The target is an isochorismatase-like domain-containing protein from Bacillales.

Target sequence: MNALLVIDVQSGIVNGGDYKEELFLMEQVITDFKESNRPVIFIRHIDATEESPLNRSSIGSEIHPPFKDYSDYSIEKQTPSSFFQTELRQTLENLGVEHLFIIGFETEFCCMFTAIAAYDRGYKVTFIKDATGTTNTAESYDMQGLDIKRFVGTVLRWSSVIEVVNYAEYAEKYK

Starting minibinder sequence: MRRPRISFSLRFAYRIALRLLKNLARRAADSEDGEMSPRDAELYKRAERYARLYERKLRRILRAQ

Backbone model:
């Protein structure tokens, strides 16, 4: 059984920049899974601090409204990994999932951390690089010339234990 | 009592708040009437409040060094 993890695609993150291309590809993957009756699991990062844009009471914590009705399951987290102290592992076991597909925010944080945590827990993992996005830049990391998506994708691919694809490669192989 | 530190979640939310402040202000400046939508204004207000809270917390930590 294949399942899709849609990580942190929330109003507080999406409205912080221009992610039209990433969101378009995310929606393509989501609809592929919905049309083939493969589970789509939304992960929400929830900050306990009342004032936070990602606090549960904030509209910033809600799933990006155009994606709101796609969710079969919704899991809340408070750390980079979608597995740490969440119901995700139990949900996947109940569904008989063996292969996870990763999209969402942020490429180099929650997406990467979750991909590694999933591999370590015995799941096959496919990281759909161009259907991920990040609010960070080379300047954020003081690393002139850094291409965050390319770097993360390269590291994960070189590991030989996580499959890394763009949308076209994903579609050819997995629909 | 544990030493004060800033968790990933706090730093992540701070970065999100800063991005919201910048992008929503730009969106308003690019709009026809120069104003934010009600949803944008709500997000902006939260982001502004949180950024101030985080910066006070950071200053307190630095003074304790």
């Amino acid at each position: 059984m294949n399942a899709l993890l849609v990580i942190d695609v929330q109003s507080g993150i999406v409205n912080g920049g221009d992610y039209k291309e990433e969101l378009f590809l995310m929606e393509q993957v989501i609809t592929d899974f919905k049309e083939s009756n493969r589970p789509v699991i939304f992960i929400r990062h929830i900050d306990a601090t009342e004032e936070s844009p990602l606090n549960r009471s904030s509209i910033g914590s809600e799933i990006h409204p155009p994606f709101k009705d796609y969710s079969d399951y919704s899991i809340e987290k408070q750390t980079p990994s979608s597995f740490f102290q969440t119901e995700l592992r139990q949900t996947l076991e109940n569904l008989g999932v063996e292969h996870l597909f990763i999209i969402g925010f942020e490429t180099e944080f929650c997406c990467m951390f979750t991909a590694i945590a999933a591999y370590d827990r015995g799941y096959k993992v496919t990281f759909i690089k161009d259907a991920t996005g990040t609010t960070n830049t080379a300047e954020s990391y003081d690393m002139q010339g850094l291409d965050i998506k390319r770097f993360v994708g390269t590291v994960l691919r070189w590991s030989s234990v996580i499959e890394v694809v763009n949308y076209a490669e994903y579609a050819e192989k997995y629909k | 009592m544990r030493r004060p530190r800033i968790s990933f979640s706090l730093r992540f939310a701070y970065r999100i708040a800063l991005r919201l402040l910048k992008n929503l202000a730009r969106r308003a400046a690019d709009s026809e009437d120069g104003e934010m939508s009600p949803r944008d204004a709500e997000l902006y207000k939260r982001a502004e409040r949180y950024a101030r809270l985080y910066e006070r917390k950071l200053r307190r930590i630095l003074r304790a060094q």

The structures and binding effects described here may be plausible, but all are computed and none is measured.

## Variant 1: positions 46 and 47

Arg46→Leu with Ala47→Pro, in the binder's second helix, is expected to reduce affinity sharply, so the starting design remains the running best. Arg46 hydrogen-bonds to target Ser57 and the backbone of Glu50 and Ser52, whereas leucine only rests against target Pro53. The new proline makes no lasting contact and may distort the helix, though the two effects cannot be separated here.

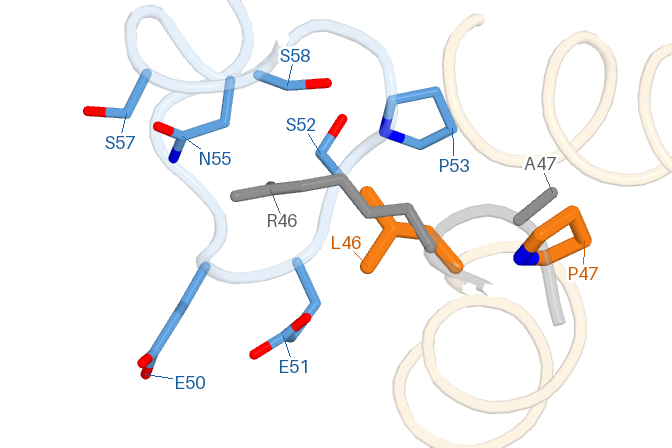
Arg46→Leu and Ala47→Pro near target Glu50, Ser52, Pro53 and Ser57, with old side chains gray, new ones orange and target residues blue. Here and below, any dashes link polar atoms that lie close in one sampled model; some don't hold up in repeat predictions, and the text doesn't count them.

## Variant 2: position 12

Phe12→Leu, in the first helix, is inferior by the score and is dropped. The phenyl ring lies against target Ile13, His45, Leu54 and Glu106, while leucine only grazes Glu106. Binder Arg15 also loses its salt bridge to that glutamate, so the cost may extend beyond local packing.

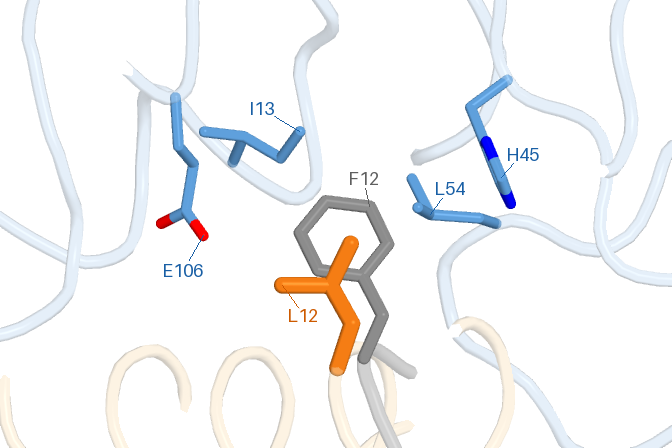
Phe12→Leu among target Ile13, His45, Leu54 and Glu106.

## Variant 3: positions 9, 12, 27 and 53

Together, Ser9→Lys, Phe12→Ser, Arg27→Asn and Leu53→Tyr are far inferior by the score. Hydrogen bonds from binder positions 9 and 27 to target His45 and Asn15 disappear, and serine replaces none of the ring's packing. Tyrosine keeps leucine's contact with target Glu51, which suggests the trouble lies among the three first-helix substitutions.

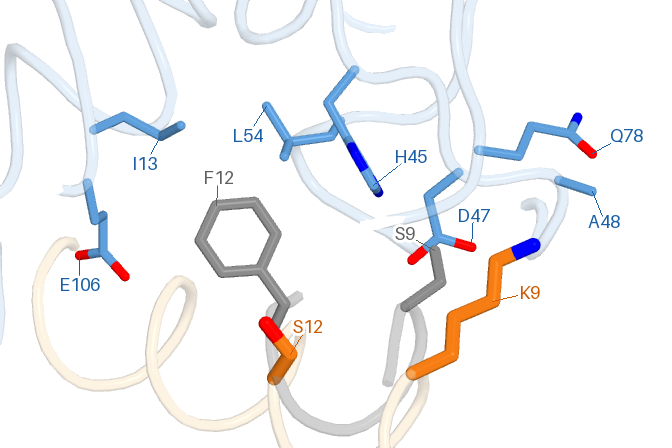
Phe12→Ser and Ser9→Lys beside target Ile13, His45, Leu54 and Gln78.

## Variant 4: position 50

Tyr50→Met, in the second helix, is expected to enhance affinity and gives a new running best. Both side chains cover target Thr49, Glu51, Ser52 and Pro53. Elsewhere, binder Ile16 gains target Leu54, while binder Phe12 loses target Ile13 and binder Arg15 loses its salt bridge. Flexible methionine may fit this loop more easily, but the contacts offer no clear explanation.

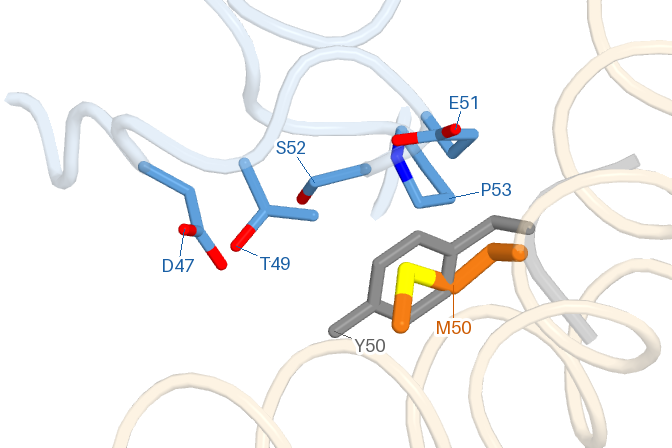
Tyr50→Met against target Thr49, Glu51, Ser52 and Pro53.

## Variant 5: positions 13 and 20

Pairing Ala13→Tyr with Leu20→Thr is expected to reduce affinity greatly. Tyrosine presses on target Asp47, Pro53 and Leu54, but neighbouring binder Phe12 loses target His45 and Leu54, perhaps through crowding. The shorter threonine also gives up leucine's packing against target Gly12, Asn15 and Pro53.

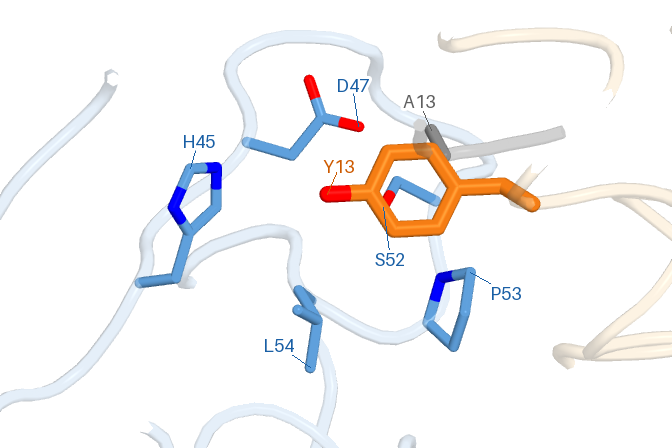
Ala13→Tyr beside target Asp47, Pro53 and Leu54.

## Variant 6: positions 12, 13, 23 and 43

The combination of Phe12→Asn, Ala13→Thr, Asn23→Leu and Leu43→Phe is far inferior by the score. It cannot be placed reliably on the target, so its contacts are unknown. It removes the ring against target His45 and Leu54 and the amide bonded to the backbone of target Asn15, and adds bulk beside target Ile59; any of these could matter.

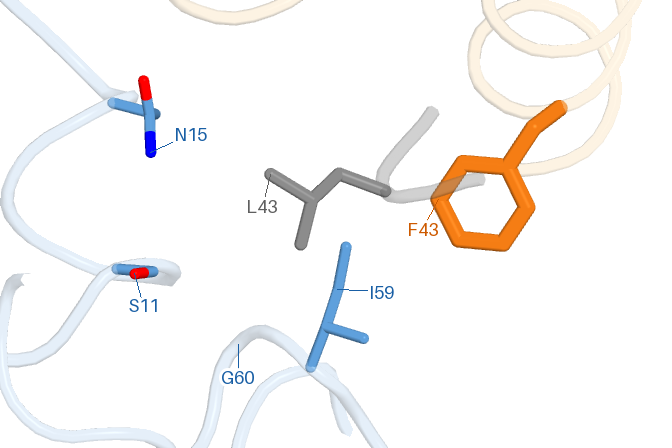
Leu43→Phe near target Asn15 and Ile59, with the variant overlaid on the earlier design's pose.

## Variant 7: position 15

Arg15→Ser leaves predicted affinity about the same and is not adopted. In the running best, this first-helix arginine only brushes target Phe109, Asn136 and Tyr141, and serine is similarly loose near target Thr135 and Asn136. There is apparently little to lose.

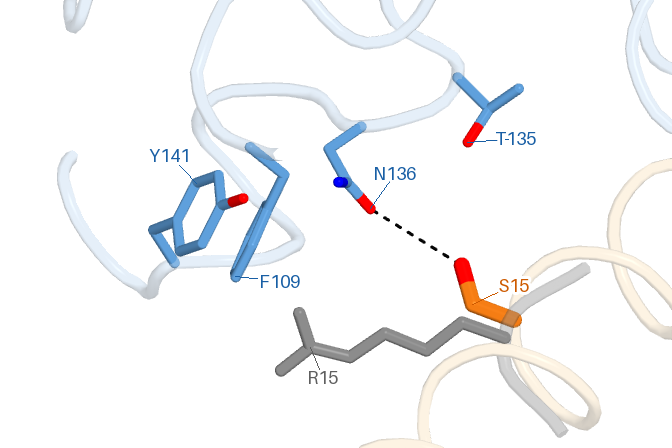
Arg15→Ser near target Phe109, Thr135, Asn136 and Tyr141.

## Variant 8: positions 9, 43, 46 and 49

Ser9→Pro, Leu43→Lys, Arg46→Asn and Arg49→Gln are expected to reduce affinity severely, and no dependable binding arrangement emerges. Proline could disturb the first helix, and lysine brings a charge where leucine meets target Asn15 and Ile59. Both arginines facing target Glu51 are replaced too, leaving the cause unresolved.

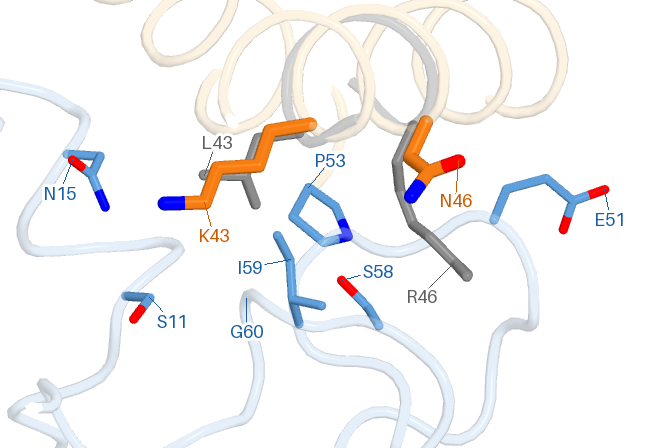
Arg46→Asn and Leu43→Lys near target Asn15, Glu51, Ser58 and Ile59, superimposed on the earlier design's pose.

## Variant 9: position 46

By the score, Arg46→Ala is about level with the running best, which stays in place. Arginine hydrogen-bonds to target Ser57 and the Glu50 backbone and lies along the surrounding loop; alanine hardly reaches it. Those bonds may be worth little overall, perhaps because water satisfies the same groups.

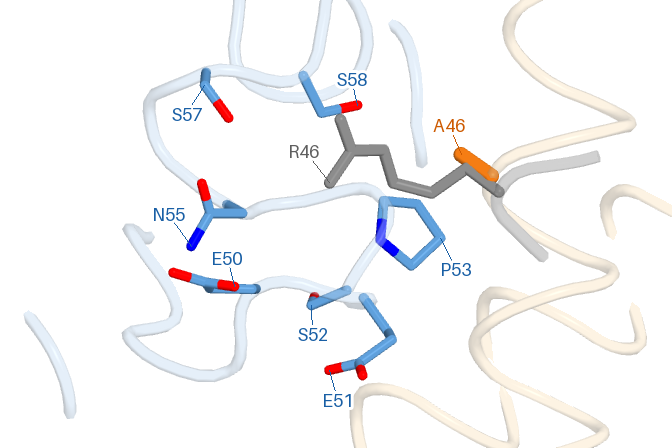
Arg46→Ala beside target Glu50, Glu51, Pro53, Ser57 and Ser58.

## Variant 10: positions 13 and 19

Ala13→Ser with Arg19→Ser is superior by the score, and both are carried forward. Where alanine makes only glancing contact, binder Ser13 hydrogen-bonds to target Asp47 and Ser52. Binder Ser9 gains bonds to target His45 and Asp47, and binder Phe8 reaches target Cys110. Position 19 keeps target Gly16 but releases Thr135. A small hydroxyl seems well suited to the polar loop, although either substitution may contribute.

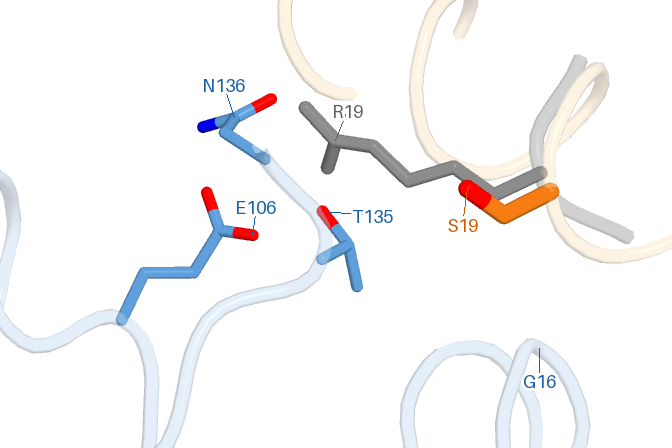
Arg19→Ser near target Gly16 and Thr135.

## Variant 11: positions 19 and 50

Restoring two starting residues, Ser19→Arg and Met50→Tyr, is expected to reduce affinity. Arginine adds hydrogen bonds to target Ser140 and the Thr135 backbone, and tyrosine covers the same residues as methionine. However, binder Ser9 loses its bond to target Asp47, and binder Ile16 leaves target Pro53 and Leu54. Local gains may be outweighed by poorer seating elsewhere.

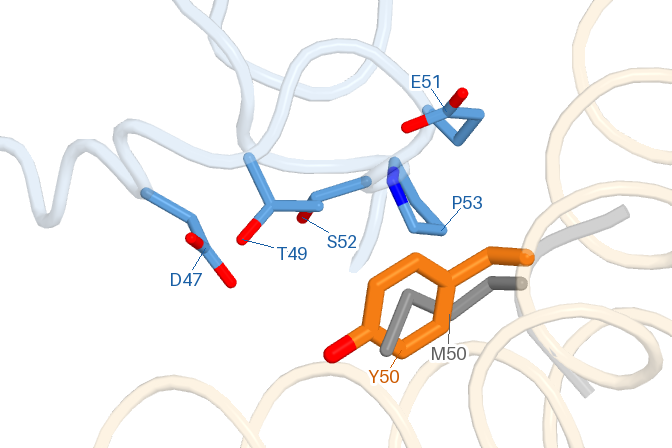
Met50→Tyr against target Thr49, Glu51, Ser52 and Pro53.

## Variant 12: position 17

Ala17→Met, in the first helix, is far inferior by the score. Either residue merely skims target Pro53, and the only loss is a hydrogen bond from binder Arg46 to target Ser58. That does not explain so large an effect; possibly there is no room for methionine.

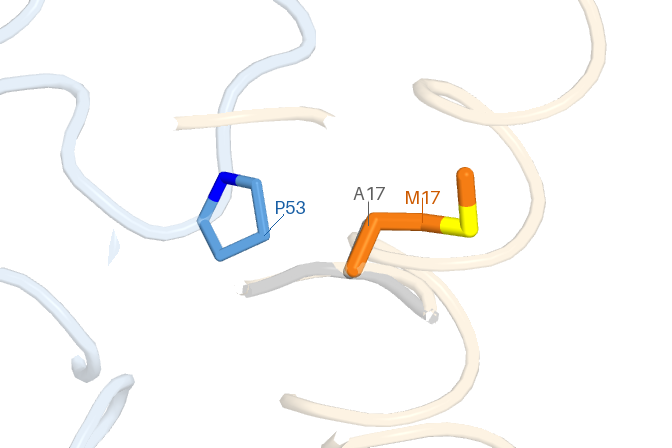
Ala17→Met next to target Pro53.

## Variant 13: positions 19, 42, 46 and 53

With Ser19→Leu, Glu42→Lys, Arg46→Leu and Leu53→Ile, the design is inferior by the score. Binder position 19 gains target Thr135, positions 42 and 53 keep their partners, and position 46 loses its hydrogen bonds. Since alanine is tolerated there, other changes may matter more, such as binder Phe8 leaving target Thr79 or binder Ser9 losing its bond to target Asp47.

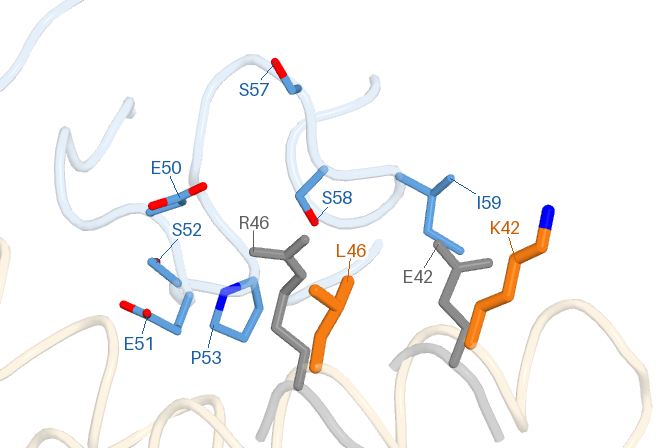
Arg46→Leu and Glu42→Lys near target Glu51, Ser57, Ser58 and Ile59.

## Variant 14: position 12

Phe12→Leu, now on the updated running best, is expected to leave affinity essentially unchanged and is not kept. Leucine gives up target Ile13 and Glu106 but this time holds His45 and Leu54. That retained packing may explain why the same substitution costs less than in variant 2.

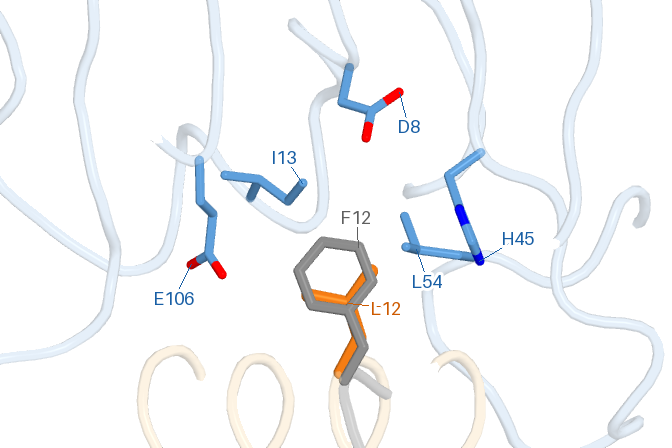
Phe12→Leu among target Asp8, Ile13, His45, Leu54 and Glu106.

## Variant 15: positions 10, 12, 53 and 58

Leu10→Gln, Phe12→Tyr, Leu53→Trp and Leu58→Met are together expected to enhance affinity, and all enter the running best. Tyrosine preserves the ring's contacts, adds target Cys110 and hydrogen-bonds to target Asp8, whose carboxylate is a natural partner for a hydroxyl. Glutamine bonds to target Thr49, which leucine only grazes. Tryptophan keeps target Glu51 and extends to Thr49, while binder position 58 stays off the interface. The new polar pairings plausibly help, but none is tested alone.

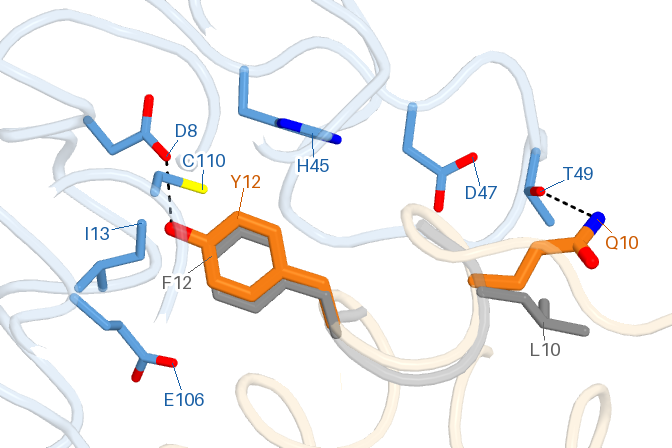
Phe12→Tyr and Leu10→Gln with target Asp8, His45, Thr49 and Cys110.

## Variant 16: positions 42, 43, 46 and 50

The second-helix set Glu42→Leu, Leu43→Lys, Arg46→Tyr and Met50→Arg is far inferior by the score. The first three positions lose all stable contact, including packing against target Asn15, Ser58 and Ile59. The new arginine bonds to the backbone of target Glu51 but abandons Ser52 and Pro53. Much of this helix appears to disengage.

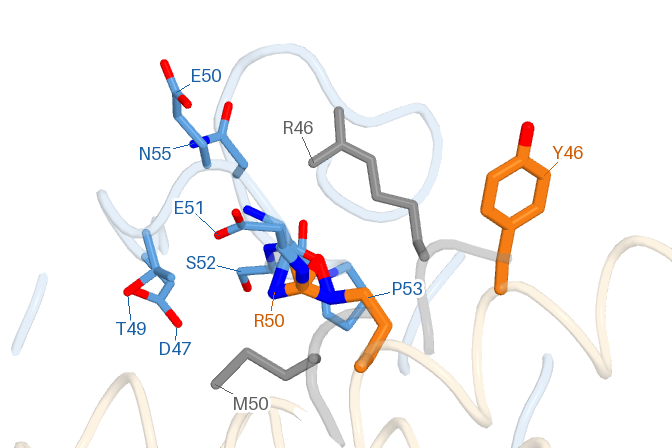
Met50→Arg and Arg46→Tyr along target Glu50, Glu51, Ser52 and Pro53.

## Variant 17: positions 13, 15, 42 and 50

Introducing Ser13→Asp, Arg15→Phe, Glu42→Ile and Met50→Glu is expected to reduce affinity steeply. Aspartate keeps the bond to target Ser52 but puts a negative charge beside Asp47, and glutamate lies against target Glu51, so repulsion is a likely contributor. Phenylalanine forfeits a bond to target Asn136, while isoleucine retains target Ile59. Binder Phe8 also loses target His45, Thr79 and Cys110.

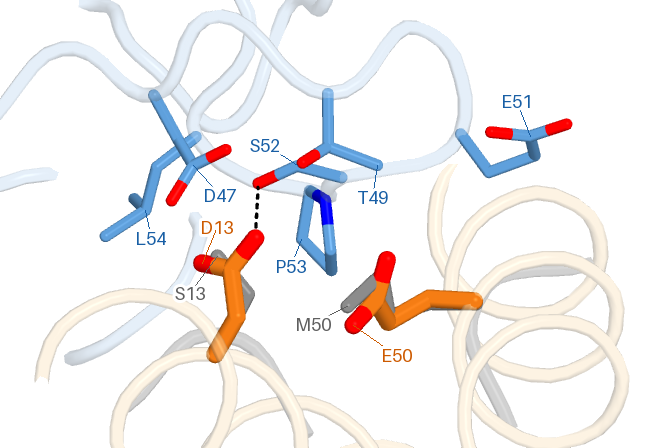
Met50→Glu and Ser13→Asp near target Asp47, Glu51, Ser52 and Pro53.

## Variant 18: positions 15 and 46

Arg15→Ser with Arg46→Gln is comparable by the score, and the running best stands. Serine maintains the hydrogen bond to target Asn136. Glutamine loses target Ser57 but bonds to the backbone of Glu50, Glu51 and Ser52. Neither position seems to need a positive charge.

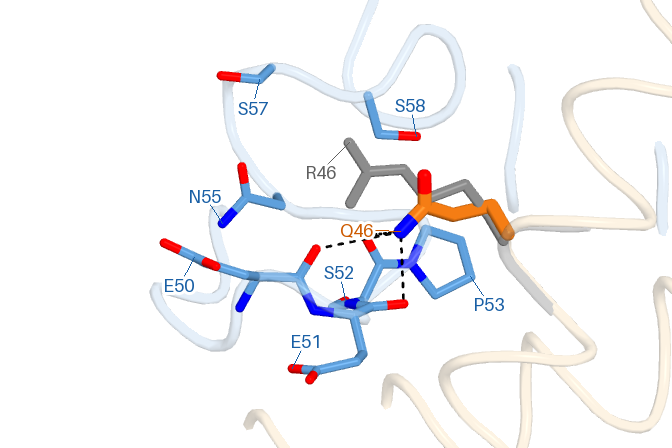
Arg46→Gln beside target Glu50, Glu51, Ser52 and Ser57.

## What the predictions favor

The overall best is variant 15, far superior to the start by the score and with a confidently modelled interface. It carries Leu10→Gln, Phe12→Tyr, Ala13→Ser, Arg19→Ser, Tyr50→Met, Leu53→Trp and Leu58→Met.

Final sequence: MRRPRISFSQRYSYRIALSLLKNLARRAADSEDGEMSPRDAELYKRAERMARWYERKMRRILRAQ

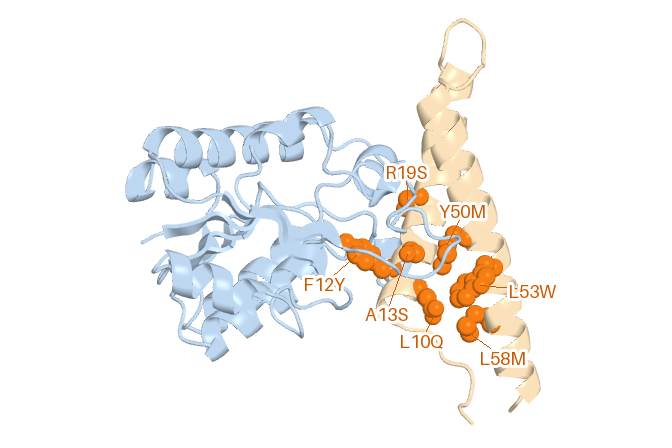
The final complex, with the target pale blue, the binder pale orange and side chains that differ from the start as orange spheres.

On the first helix, the predictions favor hydrophobic packing edged by neutral hydrogen-bonding groups. Binder Phe8, never varied, sits against target His45, Thr79, Pro80, Phe109 and Cys110. Position 12 suits a large side chain against target His45 and Leu54, with tyrosine also reaching Asp8. Binder Ile16 and Leu20 extend the packing, Asn23 and Arg27 bond to target Asn15, and binder Ser9, Gln10 and Ser13 pair with target His45, Thr49, Asp47 and Ser52.

On the second helix, they favor methionine over tyrosine at position 50, and the best design has Leu43 against target Ile59 and Trp53 over target Thr49 and Glu51. Binder positions 15 and 46 accept smaller neutral residues, however well connected their arginines look.

The clearest thing to avoid is bulk at binder position 17. Evidence from combined substitutions also argues against helix prolines, small polar residues at 12, bulk at 13, lysine at 43, and acidic side chains facing target Asp47 or Glu51.